The target was a DUF937 domain-containing protein from Thermaceae, and the sequence used may represent a single domain of it. Its site was largely helical, with leucines and small residues flanked by charged side chains.

Target sequence: MGMLDDLLKGAAGAGLVAVATKLINDNGGLGGLMDKFQKGGLGAVFGSWVSTGQNQPVSPDQVQQIVGSDQIAQIAAKLGLPADQVVAHLSQLLPQVVDKLTPNGQVSQASQEVDPNVIHQMLSQS

Starting minibinder, 70 residues: NFSNLSEEEKERMRREIEEMALALYLRLSEIFERAAREDPDDAEFYADAFAAMVEGLARARDELLRELEQ

All structures and outcomes here were computed, with no measured affinity behind them.

The binder began with two helices laid against the site. Its F2, M13, I17 and M20 gathered around target M3, while its L24, L57, A60 and L64 covered target L7. Further along, binder F45 rested on target A18, K22 and L79, and the binder's loop residues D39 and D42 formed salt bridges with target K78 and K22, respectively. Each mutant was made from the parent, meaning the best binder up to that point.

The first mutant combined M to R at position 13 with L to M at position 24, and its predicted binding outlook was negative. In the parent, M13 had touched target M3, and L24 had touched target L7 and L8. The mutant could not be placed reliably. A charge beside the target's methionine may have been unwelcome, and the starting design stayed the parent.

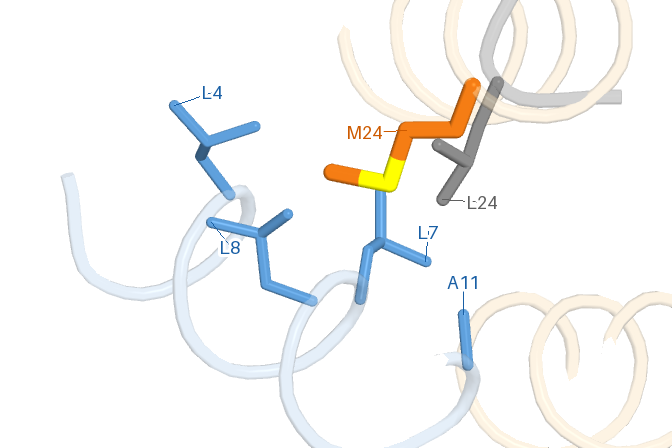
L to M at position 24 is shown near target L4, L7, L8 and A11, with the old side chain gray, the new one orange and the target residues blue. The close-ups each come from a single predicted structure, whose polar contacts are dashed; the description keeps to bonds found in a majority of the models.

With D to K at position 48 and L to A at position 57, the binder was predicted to far outperform the parent. Binder D48 had lacked a steady partner, whereas lysine lay against target D115 and P116, plausibly suiting that acidic neighborhood. Alanine at 57 gave up leucine's packing on target L7 and only grazed the surface, perhaps letting the helix settle closer. Binder E38 also gained a salt bridge to target K78. Both mutations were carried forward, their contributions unresolved.

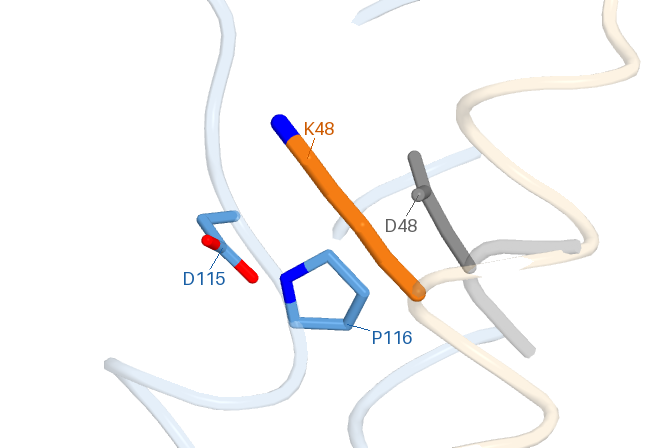
D to K at position 48 is shown beside target D115 and P116.

Introducing K to A at position 48 and G to D at position 56 gave much looser predicted binding. No dependable pose emerged. Alanine removed the long side chain that had reached target D115 and P116, while aspartate added bulk and charge where glycine had skimmed target G10, A11 and H120. Either could have been responsible.

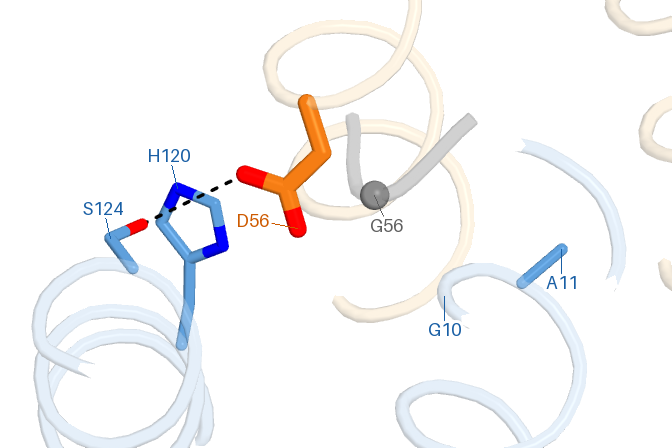
G to D at position 56 is shown with target G10, A11, H120 and S124.

For M to L at position 13 with F to L at position 32, the computed outlook was positive. Binder L13 kept methionine's contact with target M3, while binder L32 only brushed target L79, which phenylalanine had packed against. These contacts did not explain the gain. The mutant became the parent.

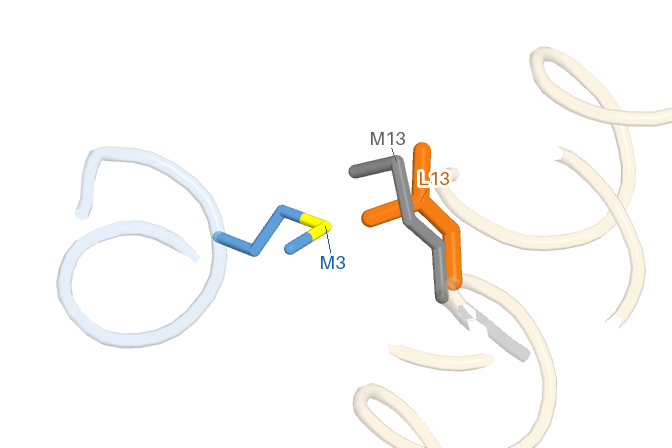
M to L at position 13 is shown next to target M3.

Carrying D to W at position 42 and L to F at position 64, the binder fell far below the parent in the predictions. Its position on the target was uncertain. Tryptophan could not supply aspartate's salt bridge to target K22, and phenylalanine may have been too bulky for leucine's place against target M3, D6 and L7.

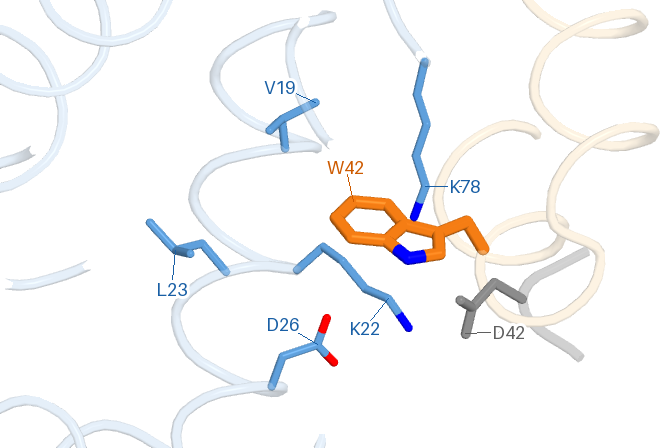
D to W at position 42 is shown near target K22, D26 and K78.

Four mutations, F to Y at position 2, E to T at position 16, R to Q at position 61 and L to W at position 64, sharply weakened modelled binding. No reliable complex was obtained. The first three positions had only glancing contacts in the parent, so suspicion fell on the large tryptophan replacing a leucine seated against target M3, D6 and L7.

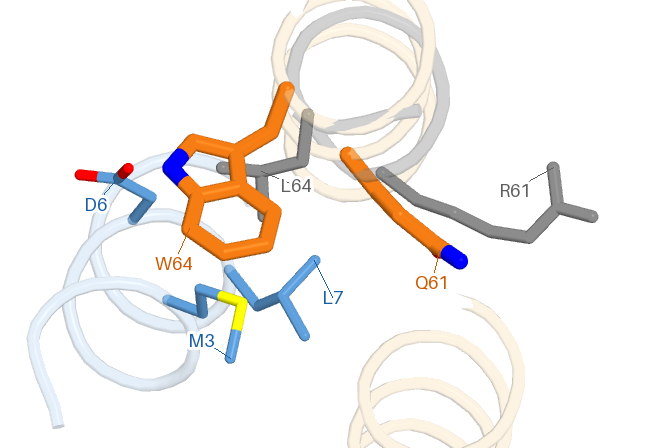
L to W at position 64 and R to Q at position 61 are overlaid on the parent's pose beside target M3, D6 and L7.

The predicted outlook for F to A at position 2, I to A at position 17, L to M at position 28 and A to P at position 60 was strongly negative. Binder I17 had rested on target M3 and binder A60 on target L7, and the mutant found no convincing placement. The new alanines removed hydrophobic surface, while proline, lacking a backbone amide hydrogen, may have disrupted the second helix.

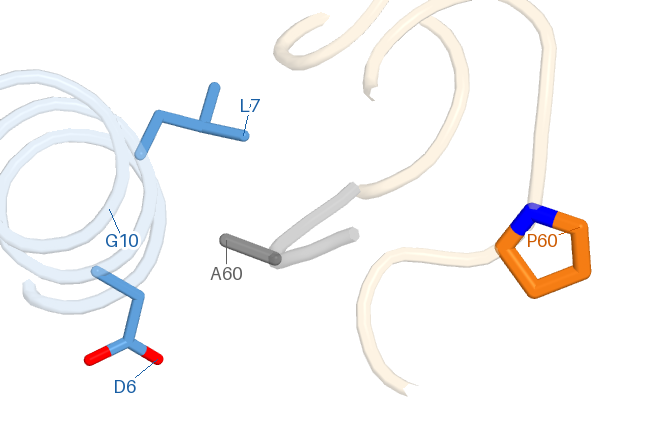
A to P at position 60 is overlaid on the parent's pose near target D6, L7 and G10.

With A to S at position 35, Y to R at position 46, G to H at position 56 and L to K at position 64, the binder was predicted to trail the parent badly. Its pose was unresolved. Binder A35 and Y46 had both contacted target K78, which an arginine might repel. Histidine could have crowded the close approach at 56, and lysine put a charge where leucine had covered target M3 and L7.

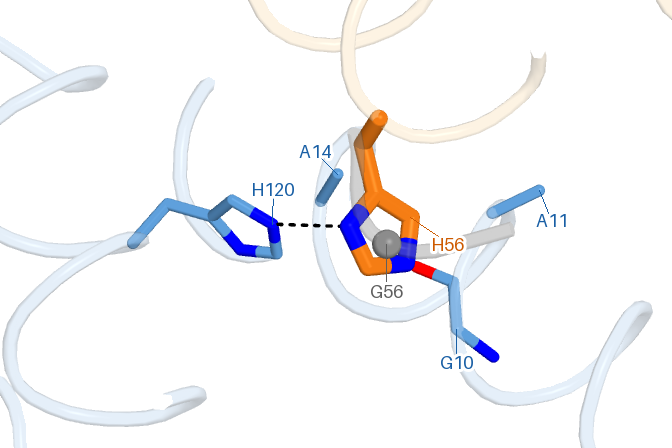
G to H at position 56 is shown with target G10, A11, A14 and H120.

Introducing L to I at position 24, I to R at position 31, A to G at position 47 and A to V at position 52 gave tighter predicted binding. Binder R31 kept isoleucine's contacts with target L79 and G80, added target K78 and hydrogen-bonded to the backbone of target A77. Carbonyls near a helix end often suit arginine. Valine at 52 spread across target A14, P116, N117 and H120, where alanine had met only N117. Binder I24 still covered target L7 and L8, and position 47 remained without a steady partner. Although some packing was lost elsewhere, all four mutations were kept.

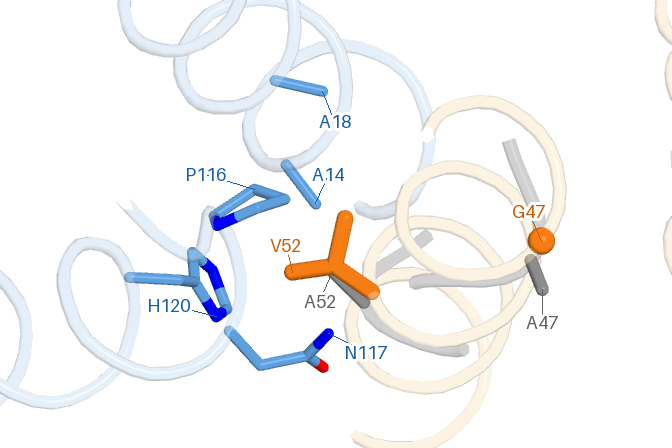
A to V at position 52 and A to G at position 47 are shown with target A14, A18, P116, N117 and H120.

For R to Q at position 59 with R to H at position 61, the computed outlook was negative. Glutamine lost arginine's hydrogen bond to target S124 and made only faint contact there and at target H120. Position 61 grazed target L7 before and after. Losing the bond with nothing gained in exchange may have explained the decline.

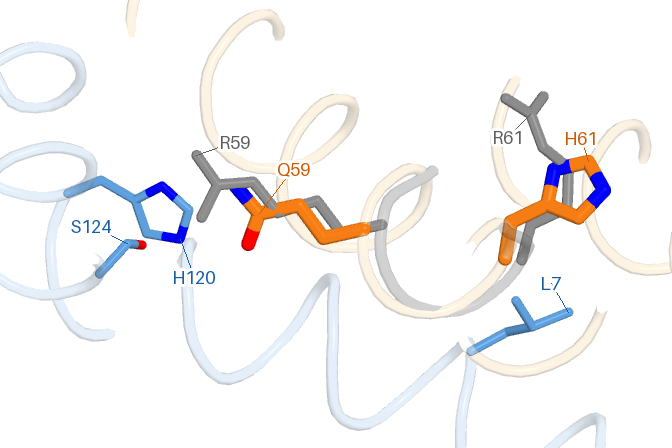
R to Q at position 59 and R to H at position 61 are shown with target L7, H120 and S124.

With E to L at position 16, I to V at position 17, L to P at position 32 and D to E at position 42, the binder was expected to fall far short of the parent. It had no trustworthy pose. Proline within the first helix, where leucine had met target L79, was a likely culprit. Shortening the side chain against target M3 or lengthening the acid paired with target K22 could also have mattered.

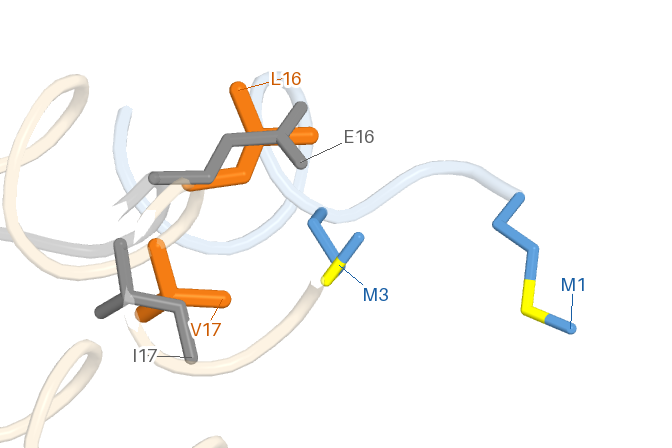
I to V at position 17 and E to L at position 16 are shown beside target M1 and M3.

Changing R to I at position 31 and V to G at position 52 loosened predicted binding greatly. Isoleucine still touched target L79 and G80 but lost the hydrogen bond to target A77. Glycine made a backbone hydrogen bond to target N117 but offered none of valine's packing. This suggested that at least one of binder R31 and V52 mattered considerably, without separating them.

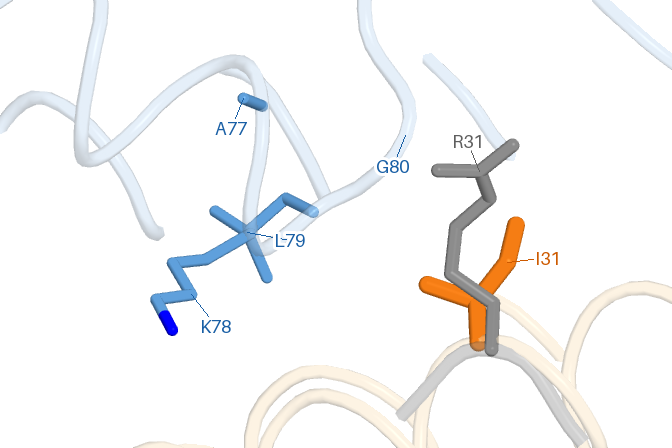
R to I at position 31 is shown with target A77, K78, L79 and G80.

The predicted outlook for R to H at position 59 with A to E at position 60 was neutral. Histidine lost the hydrogen bond to target S124, while glutamate kept alanine's contact with target L7 and added target D6. The effects may have cancelled, or both may have been small. The parent was retained.

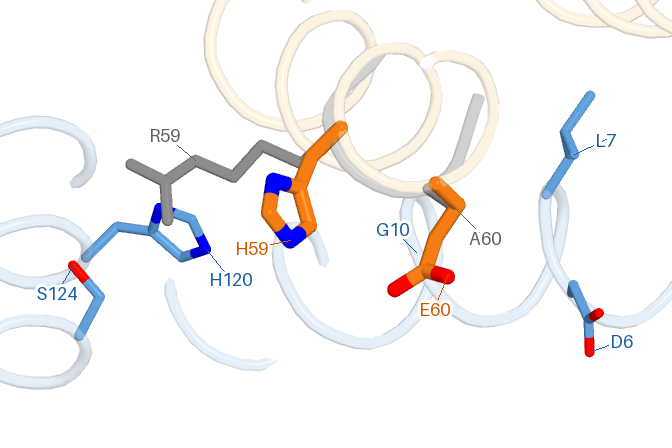
A to E at position 60 and R to H at position 59 are shown with target D6, L7, H120 and S124.

With K to R at position 48 and G to S at position 56, the modelled binder greatly underperformed the parent. Locally, little looked amiss: arginine preserved the salt bridge that lysine had by then formed with target D115, and serine touched target G10 and hydrogen-bonded to target H120. However, binder R31 lost its packing on target K78 and L79, and binder L32 also left L79. The added bulk may have shifted the whole binder.

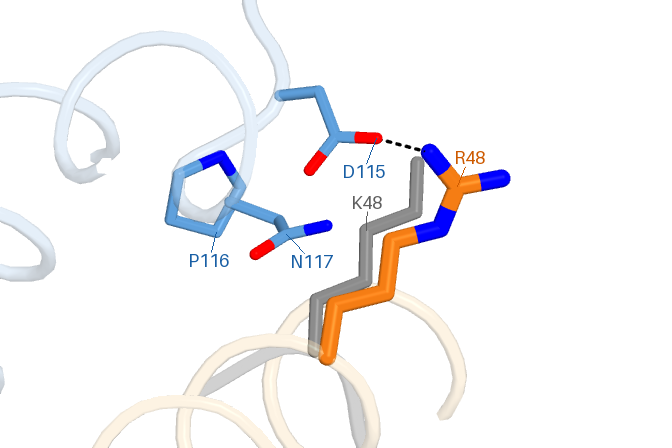
K to R at position 48 is shown beside target D115, P116 and N117.

Introducing M to H at position 20 and F to M at position 45 gave far weaker predicted binding. The mutant could not be positioned with confidence. Polar histidine probably suited target M3 and L4 less than methionine had, and a flexible chain at 45 may have been a poor substitute for the ring against target A18, K22 and L79.

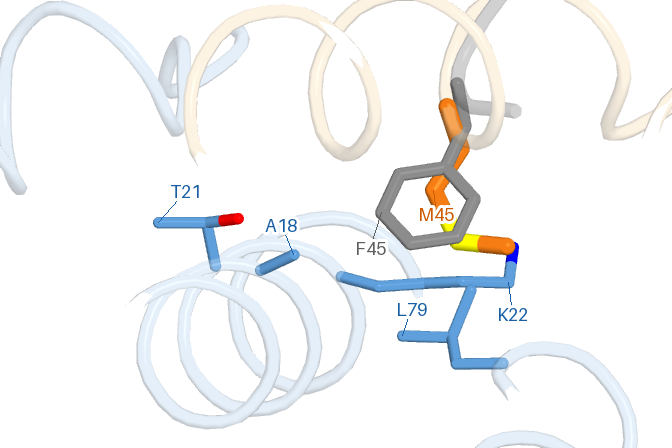
F to M at position 45 is overlaid on the parent's pose with target A18, T21, K22 and L79.

For A to S at position 51 with R to E at position 59, the computed outlook was positive. Serine turned alanine's glancing contact with target N117 into a hydrogen bond. Glutamate traded arginine's bond to target S124 for a hydrogen bond and packing with target H120, whose ring can donate to a carboxylate. Either pairing could have helped, and both mutations passed into the parent.

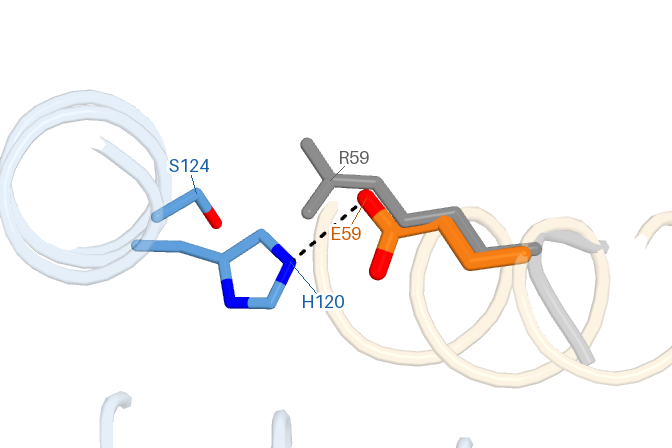
R to E at position 59 is shown with target H120 and S124.

With I to Y at position 24, D to Q at position 39, D to E at position 42 and E to Y at position 55, the binder was predicted to lag far behind the parent. No clear pose was found. Tyrosine may have overfilled isoleucine's space against target L7 and L8. The loop mutations also neutralized an acid paired with target K78 and lengthened the one paired with target K22.

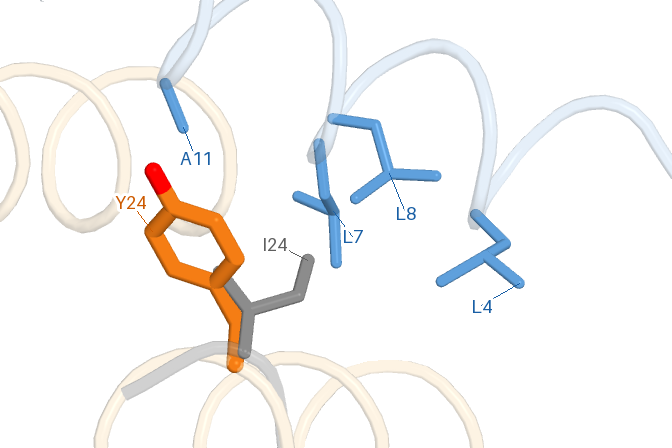
I to Y at position 24 is overlaid on the parent's pose near target L4, L7, L8 and A11.

Introducing N to H at position 4 and E to G at position 33 left predicted binding about level. Neither position contacted the target steadily before or after, and neither mutation was kept.

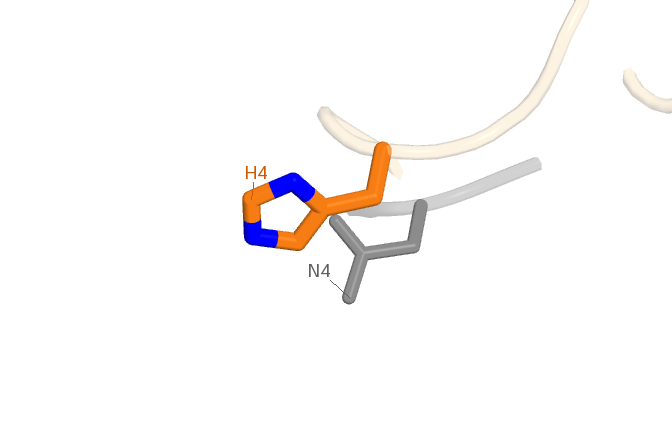
N to H at position 4 is shown with no target residue close enough to draw.

The best design was the mutant that introduced binder S51 and E59. It was predicted to bind far better than the start, with a confidently modelled interface, and it inherited L13, I24, R31, L32, G47, K48, V52 and A57.

Final sequence: NFSNLSEEEKERLRREIEEMALAIYLRLSERLERAAREDPDDAEFYGKAFSVMVEGAAEARDELLRELEQ

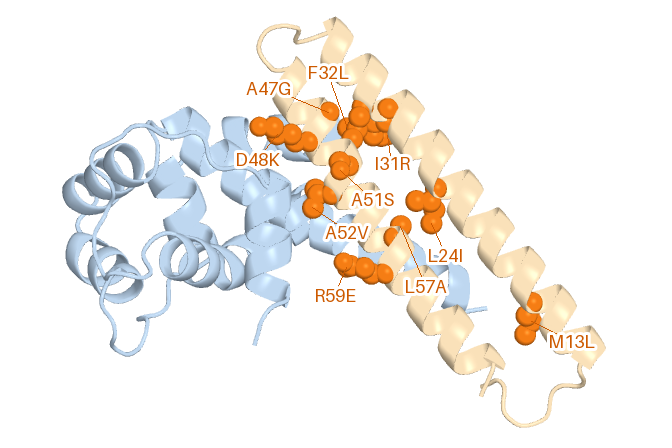
The whole final complex is shown with the target pale blue, the binder pale orange and the side chains that differ from the start as orange spheres.

Because mutations always came in groups, preferences at single positions remained inferences. The predictions favored hydrophobic cover for target M3, L4, L7 and L8, supplied by binder F2, L13, I17, M20, I24, A60 and L64. Along the second helix they favored an aromatic ring at 45, valine at 52 against target A14 and P116, and very small residues at 56 and 57 opposite target G10 and A11.

Around that core, they favored matched polar partners: arginine at 31 for the backbone of target A77, acids at 38 and 39 for target K78, aspartate at 42 for target K22, lysine at 48 beside target D115, serine at 51 for target N117 and glutamate at 59 for target H120. They disfavored combinations that put proline in either helix, any larger residue at 56, glycine at 52, an aromatic or lysine at 64, or tyrosine at 24, along with those that replaced the binder's loop aspartates or made position 13 or 20 polar.